Changing an antibody against a Fibrobacter TM2 domain-containing protein

The target, a TM2 domain-containing protein from Fibrobacter: MKKKSQLIAAILSLCFGLVGLDRFYLGYKGIGFFKLFTLGGLGILWVYDCKQICSGDLKPKDGDYA

The starting antibody Fv, numbered sequentially along each chain: VH: EVQLLESGGGLVQPGGSLRLTCATSGFTFSIYYMSWVRQAPGKGLEWVSSYFNIGGSTYYADSVKGRFTISRDNSKSTLSLHMNSLRAEDSALYFCAKIFFDPEDDEVKFSWGQGTLVTVSS VL: DIQMTQSPSTLSASVGDRVTITCRASQSIFLRLAWYQQKPGKAPKLLIYTAFFLDSGVPSRFSGSGSGTEFTLTISSLQPDDFATYYCQHIDVSSQTFGQGTKVEIK

Predicted starting complex, target first:
């Protein structure tokens, strides 16, 4: 079981969050698909996820960050 | 479990009109995307039209633009497809399909009805 | 706009065989691909979304791979229940395109 890195999640969110790779990395297949399907909810969900990952409020589905 | 029930199919002459409806039951939700997908006898699947409840956006395949209108009735939780200027090539089994996004459970649920048959014949 | 081409159109295989179905998009769709199974007289059933995620309850012998323009559905060991027609689908909020289908027949 490999814990997820907050730094990697933040980088994925900044660079690829519009297509949901941050959510896929964190184990959120549903919201990841939604972002992929809608191109980040027209950007709104992308901005929200960036903030929540950086603050630590959005955590991996299966536990805490490393 | 989401259940989808299509109705309104039938036999019409070329140039005629039909209204298909898709009733949904058995769930509460805030984000959904509903589609009409058709299948001619012995043929493959073809997307027809979609409705996304966020923003109320509607989308149409090029083959039906200007002839078909998709709309939602808020009071009855139904989706309608108003089909005008029907042609023989519109004859098919019409499925209602739904993608439901559950942000609390992080789930995507795909649901299909069993279809309603539209036959356009003189 | 986007064309989805499946191959083969028909495939005959025996129980236990490894089966591979290919889907090619006319332009990159990244991971915006789903796979469906349809049996005669039934509505389609989702197998895979986002190119490689199995839907809940789908047997693990089904797997998906690929990205961009070329995608593959694999059945690792064909079972009698897997006789059906399979469709790939490009899907995003504004449009959808299905492949023409691959009929898998059990010898």

Nothing here was made or tested, so every structure and binding effect is a prediction.

What happens to affinity when heavy-chain F100D is introduced into the starting antibody? Predicted affinity rises, and this design becomes the template, the best so far and the base for further changes. Neither the phenylalanine nor the aspartate at this CDR-H3 position keeps steady contact with the target, so contacts do not explain the gain.

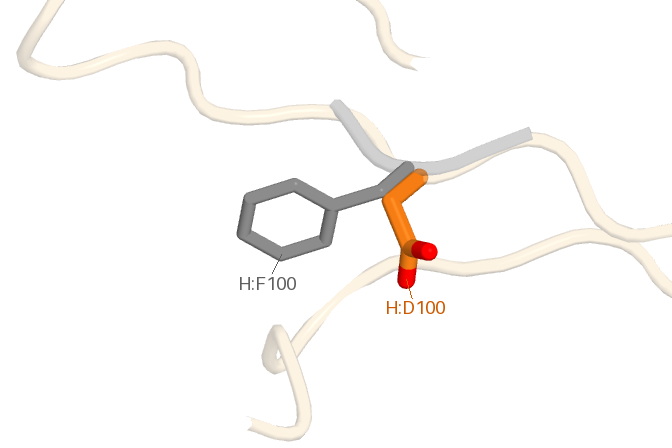
Heavy-chain F100D, with the old side chain gray and the new one orange; target residues, blue in these close-ups, are too distant to appear. In every panel, a dashed line is a polar contact in that particular model; the text goes by what most predictions agree on, which may be fewer bonds.

Is a design with heavy-chain F110L and light-chain Y49G expected to keep, gain or lose binding? It is likely to lose a great deal, and no reliable complex emerges. In the template, both rings, one in CDR-H3 and one in the framework, rest against target F33. Removing them together probably strips that helical residue of its aromatic cover.

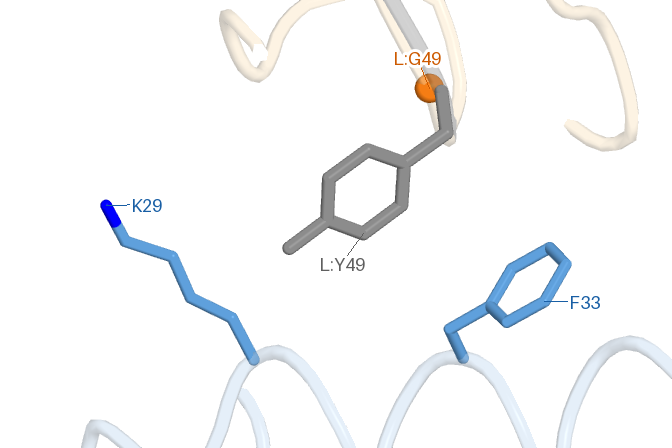
Light-chain Y49G, laid onto the earlier design's pose, with target K29 and F33.

Does heavy-chain F101L/D106F with light-chain T50V make the antibody stick better? No, predicted binding is far worse, and its placement becomes uncertain. In the template, heavy-chain F101 meets target F33, F34 and F37, and light-chain T50 meets target F24. Heavy-chain D106 touches target Y28, hydrogen-bonds to the backbone of K29, G30 and I31, and forms a salt bridge with K61. A phenylalanine side chain can make none of those polar bonds, though the other changes may share the blame.

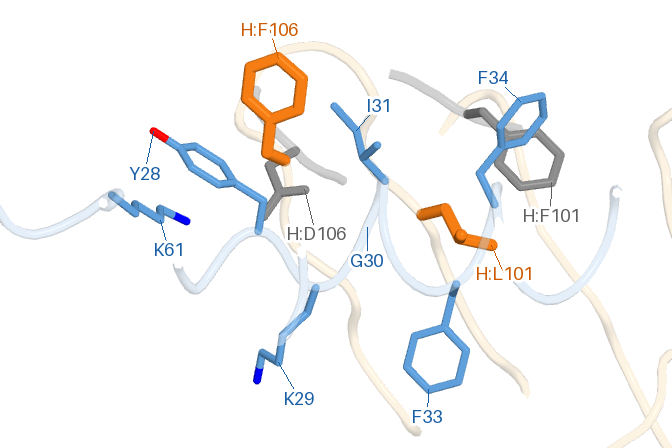
Heavy-chain D106F/F101L with target Y28, K29, G30, I31, F33, F34 and K61.

How does heavy-chain S57P bind compared with the template? More weakly, in the model. Neither residue at this CDR-H2 position holds a steady target contact, but heavy-chain F101 shifts from target F33 and F37 toward G30 and I31. Proline restricts the backbone, so the effect may be indirect.

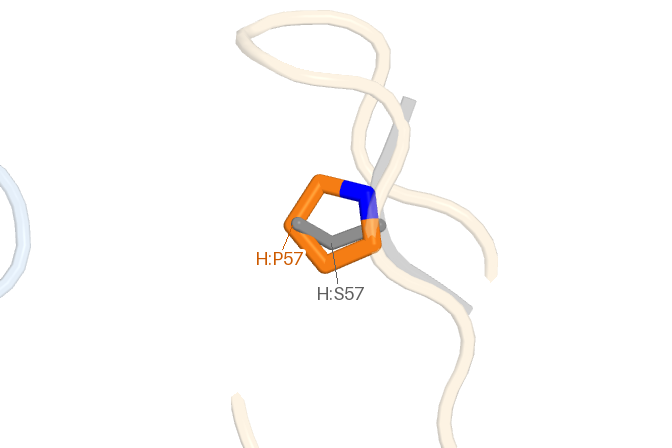
Heavy-chain S57P, with no target residue near enough to draw.

Is heavy-chain Y33W with light-chain Y49S an improvement? No, it is a large predicted regression, with no dependable binding arrangement. The template's heavy-chain Y33, in CDR-H1, lies against target F37, and light-chain Y49 against target F33. Tryptophan may crowd one site while serine leaves a gap at the other.

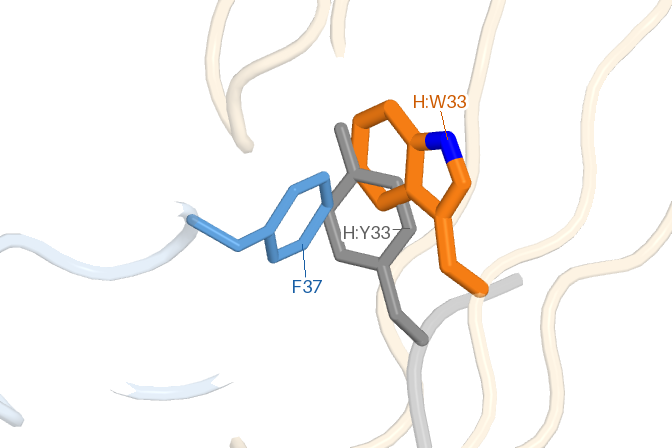
Heavy-chain Y33W with target F37.

Where does affinity go with light-chain F30N? Computed affinity falls. The CDR-L1 phenylalanine covers target V19, L21 and L36, whereas asparagine makes no lasting contact. With only one change, the inference is fairly direct: this greasy patch prefers a large nonpolar partner.

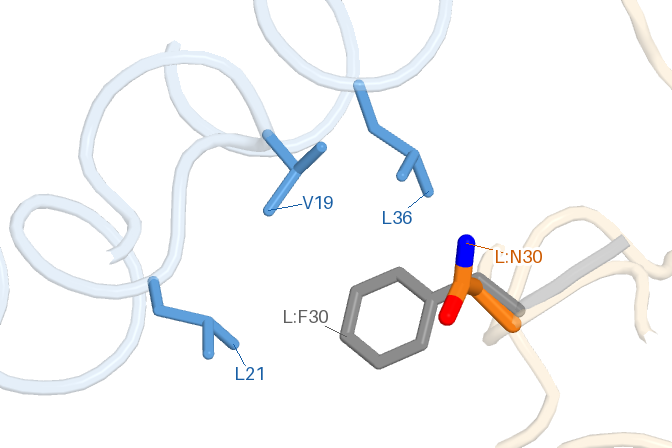
Light-chain F30N with target V19, L21 and L36.

Should we expect heavy-chain P103W/D106Y to keep, gain or lose binding? It is likely to lose binding. In CDR-H3, the proline only grazes target I31, while tryptophan reaches I31, F34 and L45. The tyrosine touches target Y28 and I31 and makes a backbone hydrogen bond with G30, but gives up the aspartate's bonds to K29 and I31. Heavy-chain E107 takes over the salt bridge to target K61. The added nonpolar contact apparently cannot make up for the lost polar network.

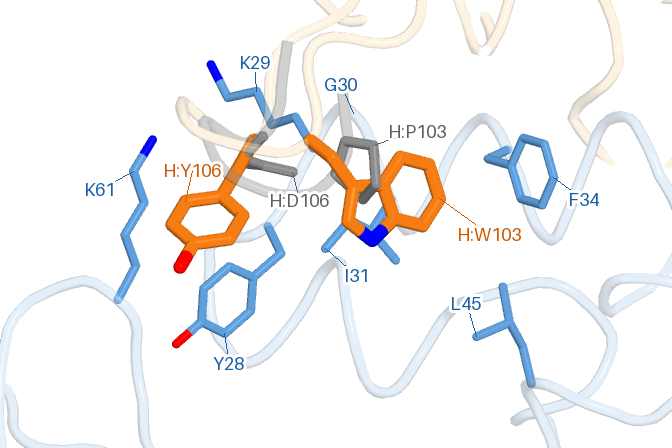
Heavy-chain D106Y/P103W with target Y28, K29, G30, I31, F34, L45 and K61.

Will heavy-chain Y33S/F101E/D106G with light-chain L31F hold the target better? No, predicted binding is much worse, and the model cannot settle on a complex. The heavy chain loses rings facing target F33, F34 and F37, along with its polar anchor, and places a charge where a nonpolar ring sat. Light-chain L31 only brushed target L36. Any of the heavy-chain changes could be costly.

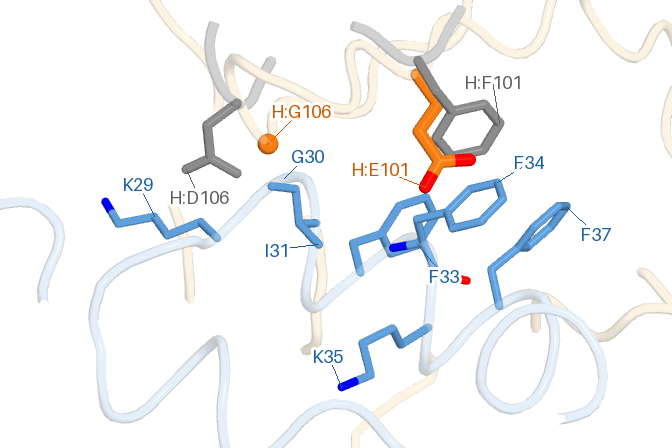
Heavy-chain D106G/F101E, laid onto the earlier design's pose, with target K29, G30, I31, F33, F34, K35 and F37.

How does heavy-chain Y33F/D106T/V108I with light-chain F30H compare with the template? It is predicted to bind far more weakly, with no trustworthy placement. Heavy-chain Y33F and V108I look mild, though they alter residues touching target F37, and G30 and F33, respectively. Threonine, however, lacks the charge that pairs with target K61, and histidine is a more polar partner for the patch around target V19. The costs cannot be separated.

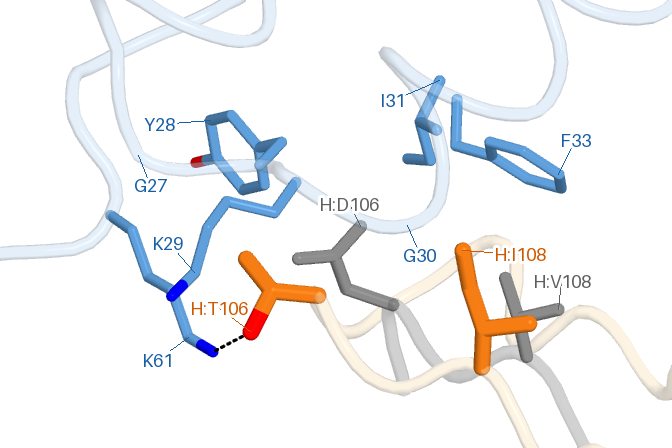
Heavy-chain D106T/V108I with target G27, Y28, K29, G30, I31, F33 and K61.

Does light-chain F53M/I91M improve binding? No, the prediction is a regression. The methionines keep their predecessors' partners: target F24 and K29 in CDR-L2, and target F37 in CDR-L3. Heavy-chain F101 again moves from target F33 and F37 to G30 and I31. Flexible methionines may fit less snugly, but the contacts leave the cause open.

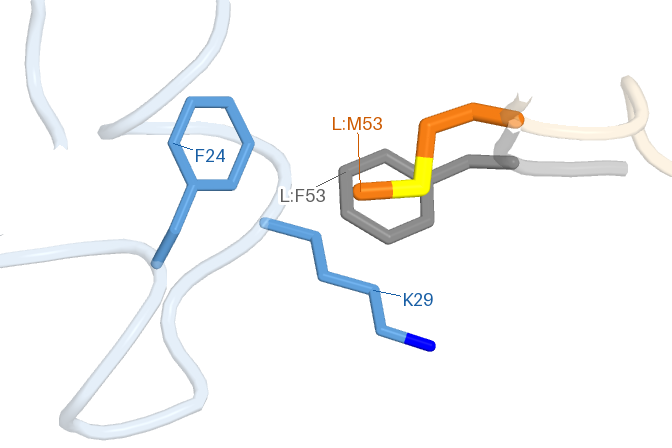
Light-chain F53M with target F24 and K29.

What does light-chain V93I do to affinity? Predicted affinity holds about steady, and the template stays. Both residues touch target F37 from CDR-L3, so the extra carbon seems tolerated. Heavy-chain F52 loses target T38 and heavy-chain I99 loses target F37, without an evident net cost.

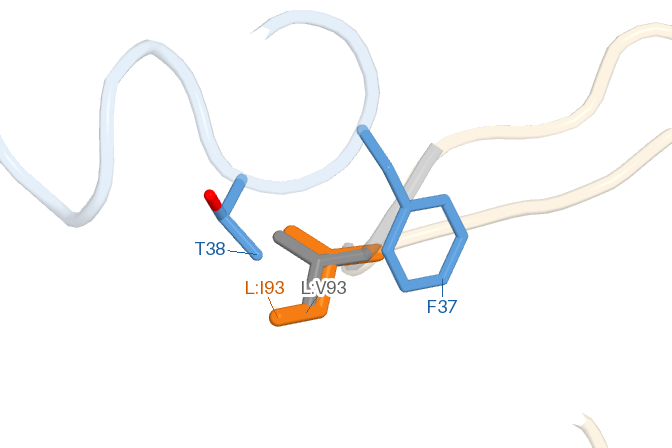
Light-chain V93I with target F37 and T38.

Would light-chain F30K be expected to keep, gain or lose binding? It is likely to lose binding. Lysine still reaches target V19 but lets go of L21 and L36, and heavy-chain I99 loses target F37. Like asparagine, a charged, slender side chain seems a poor substitute for a broad nonpolar ring.

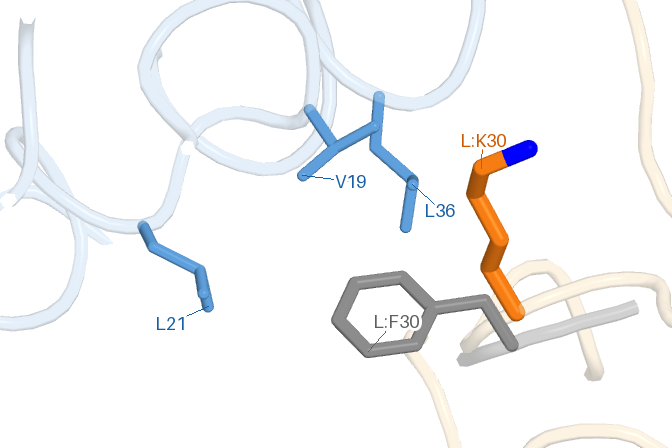
Light-chain F30K with target V19, L21 and L36.

Does heavy-chain D106I strengthen the grip? No, modelled binding is worse. Isoleucine touches target G30, I31 and F34 and makes a backbone hydrogen bond with I31, but the bonds to K29 and G30 and the salt bridge to K61 disappear. This design isolates the aspartate. Its carboxylate probably suits the exposed backbone NH groups at the start of the target helix, as well as the nearby lysine.

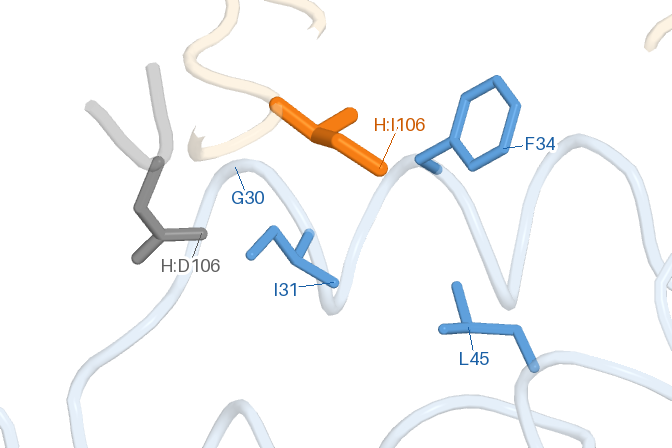
Heavy-chain D106I, with the old binder laid onto the new pose, beside target G30, I31, F34 and L45.

How well does heavy-chain Y33K with light-chain Y49H bind beside the template? Far more weakly, by prediction, and its position on the target is unresolved. The tyrosines that met target F37 and F33 give way to a charged chain and a smaller, polar ring, both plausibly poorer partners for phenylalanine.

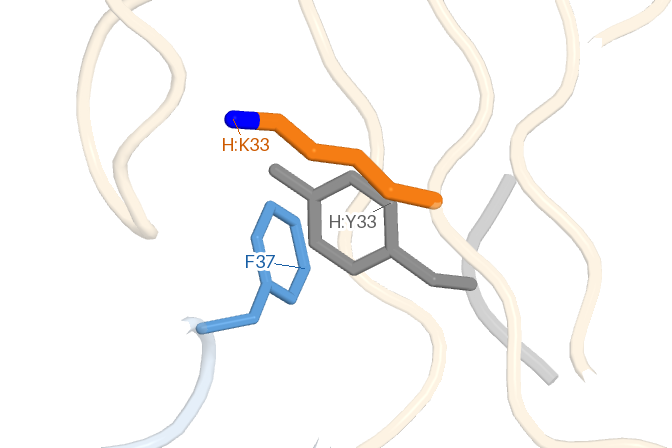
Heavy-chain Y33K with target F37.

Is heavy-chain I54L/F101Y with light-chain I91L/D92L a step forward? Yes, it is a predicted improvement and becomes the template. In CDR-H2, heavy-chain L54 reaches target G41, I44 and L45, where isoleucine had no steady contact, and heavy-chain F52 adds target G41 and L42. In CDR-L3, light-chain L91 adds target F33 to F37, and light-chain L92 meets target L39, where aspartate only skimmed F37. Heavy-chain Y101 keeps target F34 but trades F33 and F37 for G30 and I31, while heavy-chain I99 picks up F34.

Light-chain F30, T50 and V93 lose side-chain contact with target L21, F24 and F37, respectively. The broader nonpolar coverage probably outweighs these losses, though no single change can be credited. The shift at heavy-chain 101 also appeared in designs predicted to be weaker, so it is no sign of improvement by itself.

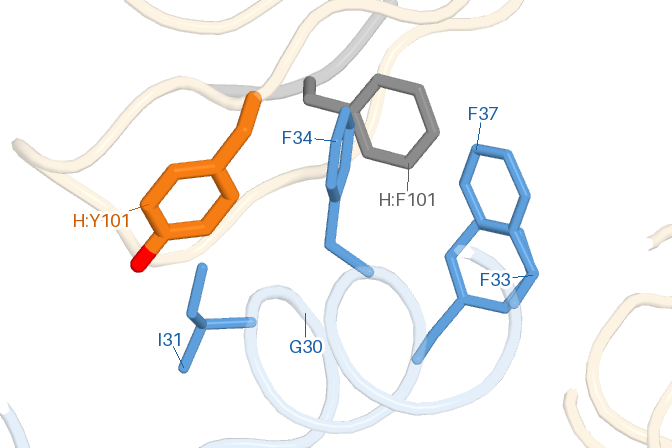
Heavy-chain F101Y with target G30, I31, F33, F34 and F37.

What happens to affinity with heavy-chain Y32R/Y33H/Y59F? Predicted affinity falls. Histidine still touches target F37, but the faint contacts of heavy-chain Y32 with target F34 and heavy-chain Y59 with target L42 fade. Heavy-chain F52 loses target G41 and L42, and heavy-chain L54 loses target L45. Light-chain T50 and V93 regain target F24 and F37, but the retreat of CDR-H2 seems to matter more.

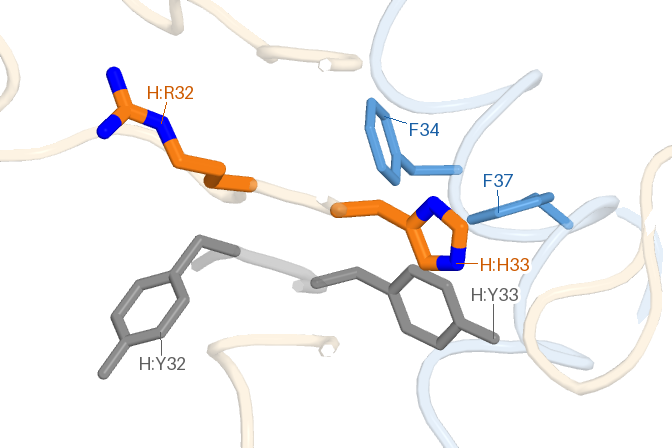
Heavy-chain Y33H/Y32R with target F34 and F37.

Is heavy-chain I31L/K109S expected to keep, gain or lose binding? It is likely to gain, and it becomes the template. In CDR-H1, leucine keeps the isoleucine's contact with target F34 but drops L45. Neither lysine nor serine at heavy-chain 109 steadily touches the target. The contacts offer no explanation here.

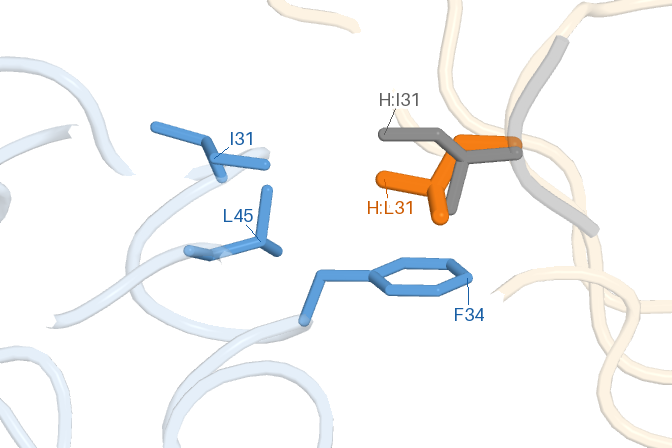
Heavy-chain I31L with target I31, F34 and L45.

Does heavy-chain F29Y/S57P with light-chain F52T make the antibody stick better? Yes, predicted binding improves, and these changes are kept. Heavy-chain 29 and light-chain 52 have no steady target contact before or after. Heavy-chain P57 now rests against target L42, which serine only grazed, and heavy-chain I99 adds target F33. The same proline was unfavorable earlier, when it reached nothing. It may suit a CDR-H2 that now sits nearer target L42, although its companions could be responsible for the gain.

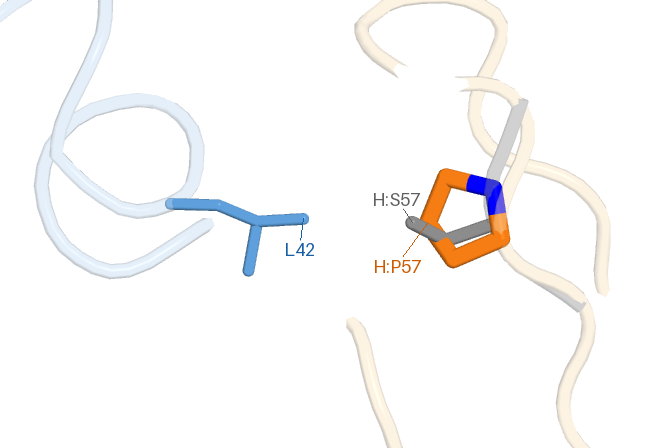
Heavy-chain S57P with target L42.

That design is the best overall, predicted to bind far better than the start, with a confidently modelled interface. It carries heavy-chain F29Y/I31L/I54L/S57P/F100D/F101Y/K109S and light-chain F52T/I91L/D92L.

Its sequence: VH: EVQLLESGGGLVQPGGSLRLTCATSGFTYSLYYMSWVRQAPGKGLEWVSSYFNLGGPTYYADSVKGRFTISRDNSKSTLSLHMNSLRAEDSALYFCAKIDYDPEDDEVSFSWGQGTLVTVSS VL: DIQMTQSPSTLSASVGDRVTITCRASQSIFLRLAWYQQKPGKAPKLLIYTATFLDSGVPSRFSGSGSGTEFTLTISSLQPDDFATYYCQHLLVSSQTFGQGTKVEIK

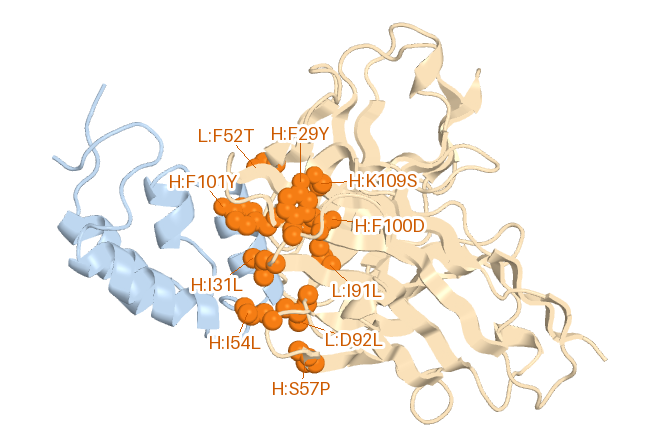
The final complex, with the target pale blue, the binder pale orange and the side chains that differ from the start as orange spheres.

So what does this target want? The predictions favor aromatic and aliphatic side chains around its helical F33, F34 and F37, supplied by heavy-chain L31, Y33, F52, I99, Y101, V108 and F110 and light-chain Y49 and L91. They favor an aspartate at heavy-chain 106, bonding to the backbone of target K29, G30 and I31 and pairing with K61. They also favor a large nonpolar ring at light-chain 30, against target V19 and L36. Light-chain R32, bonded to the backbone of target L36, is retained but was never varied.

At the edges, the favored designs extend nonpolar contact through heavy-chain L54 and P57 to target G41, L42, I44 and L45, and through light-chain L92 to target L39, although these changes arrived in groups. The predictions discourage trading the anchoring aspartate for bulk, putting polar or charged residues at light-chain 30, and replacing several of the rings around target F33 and F37 at once.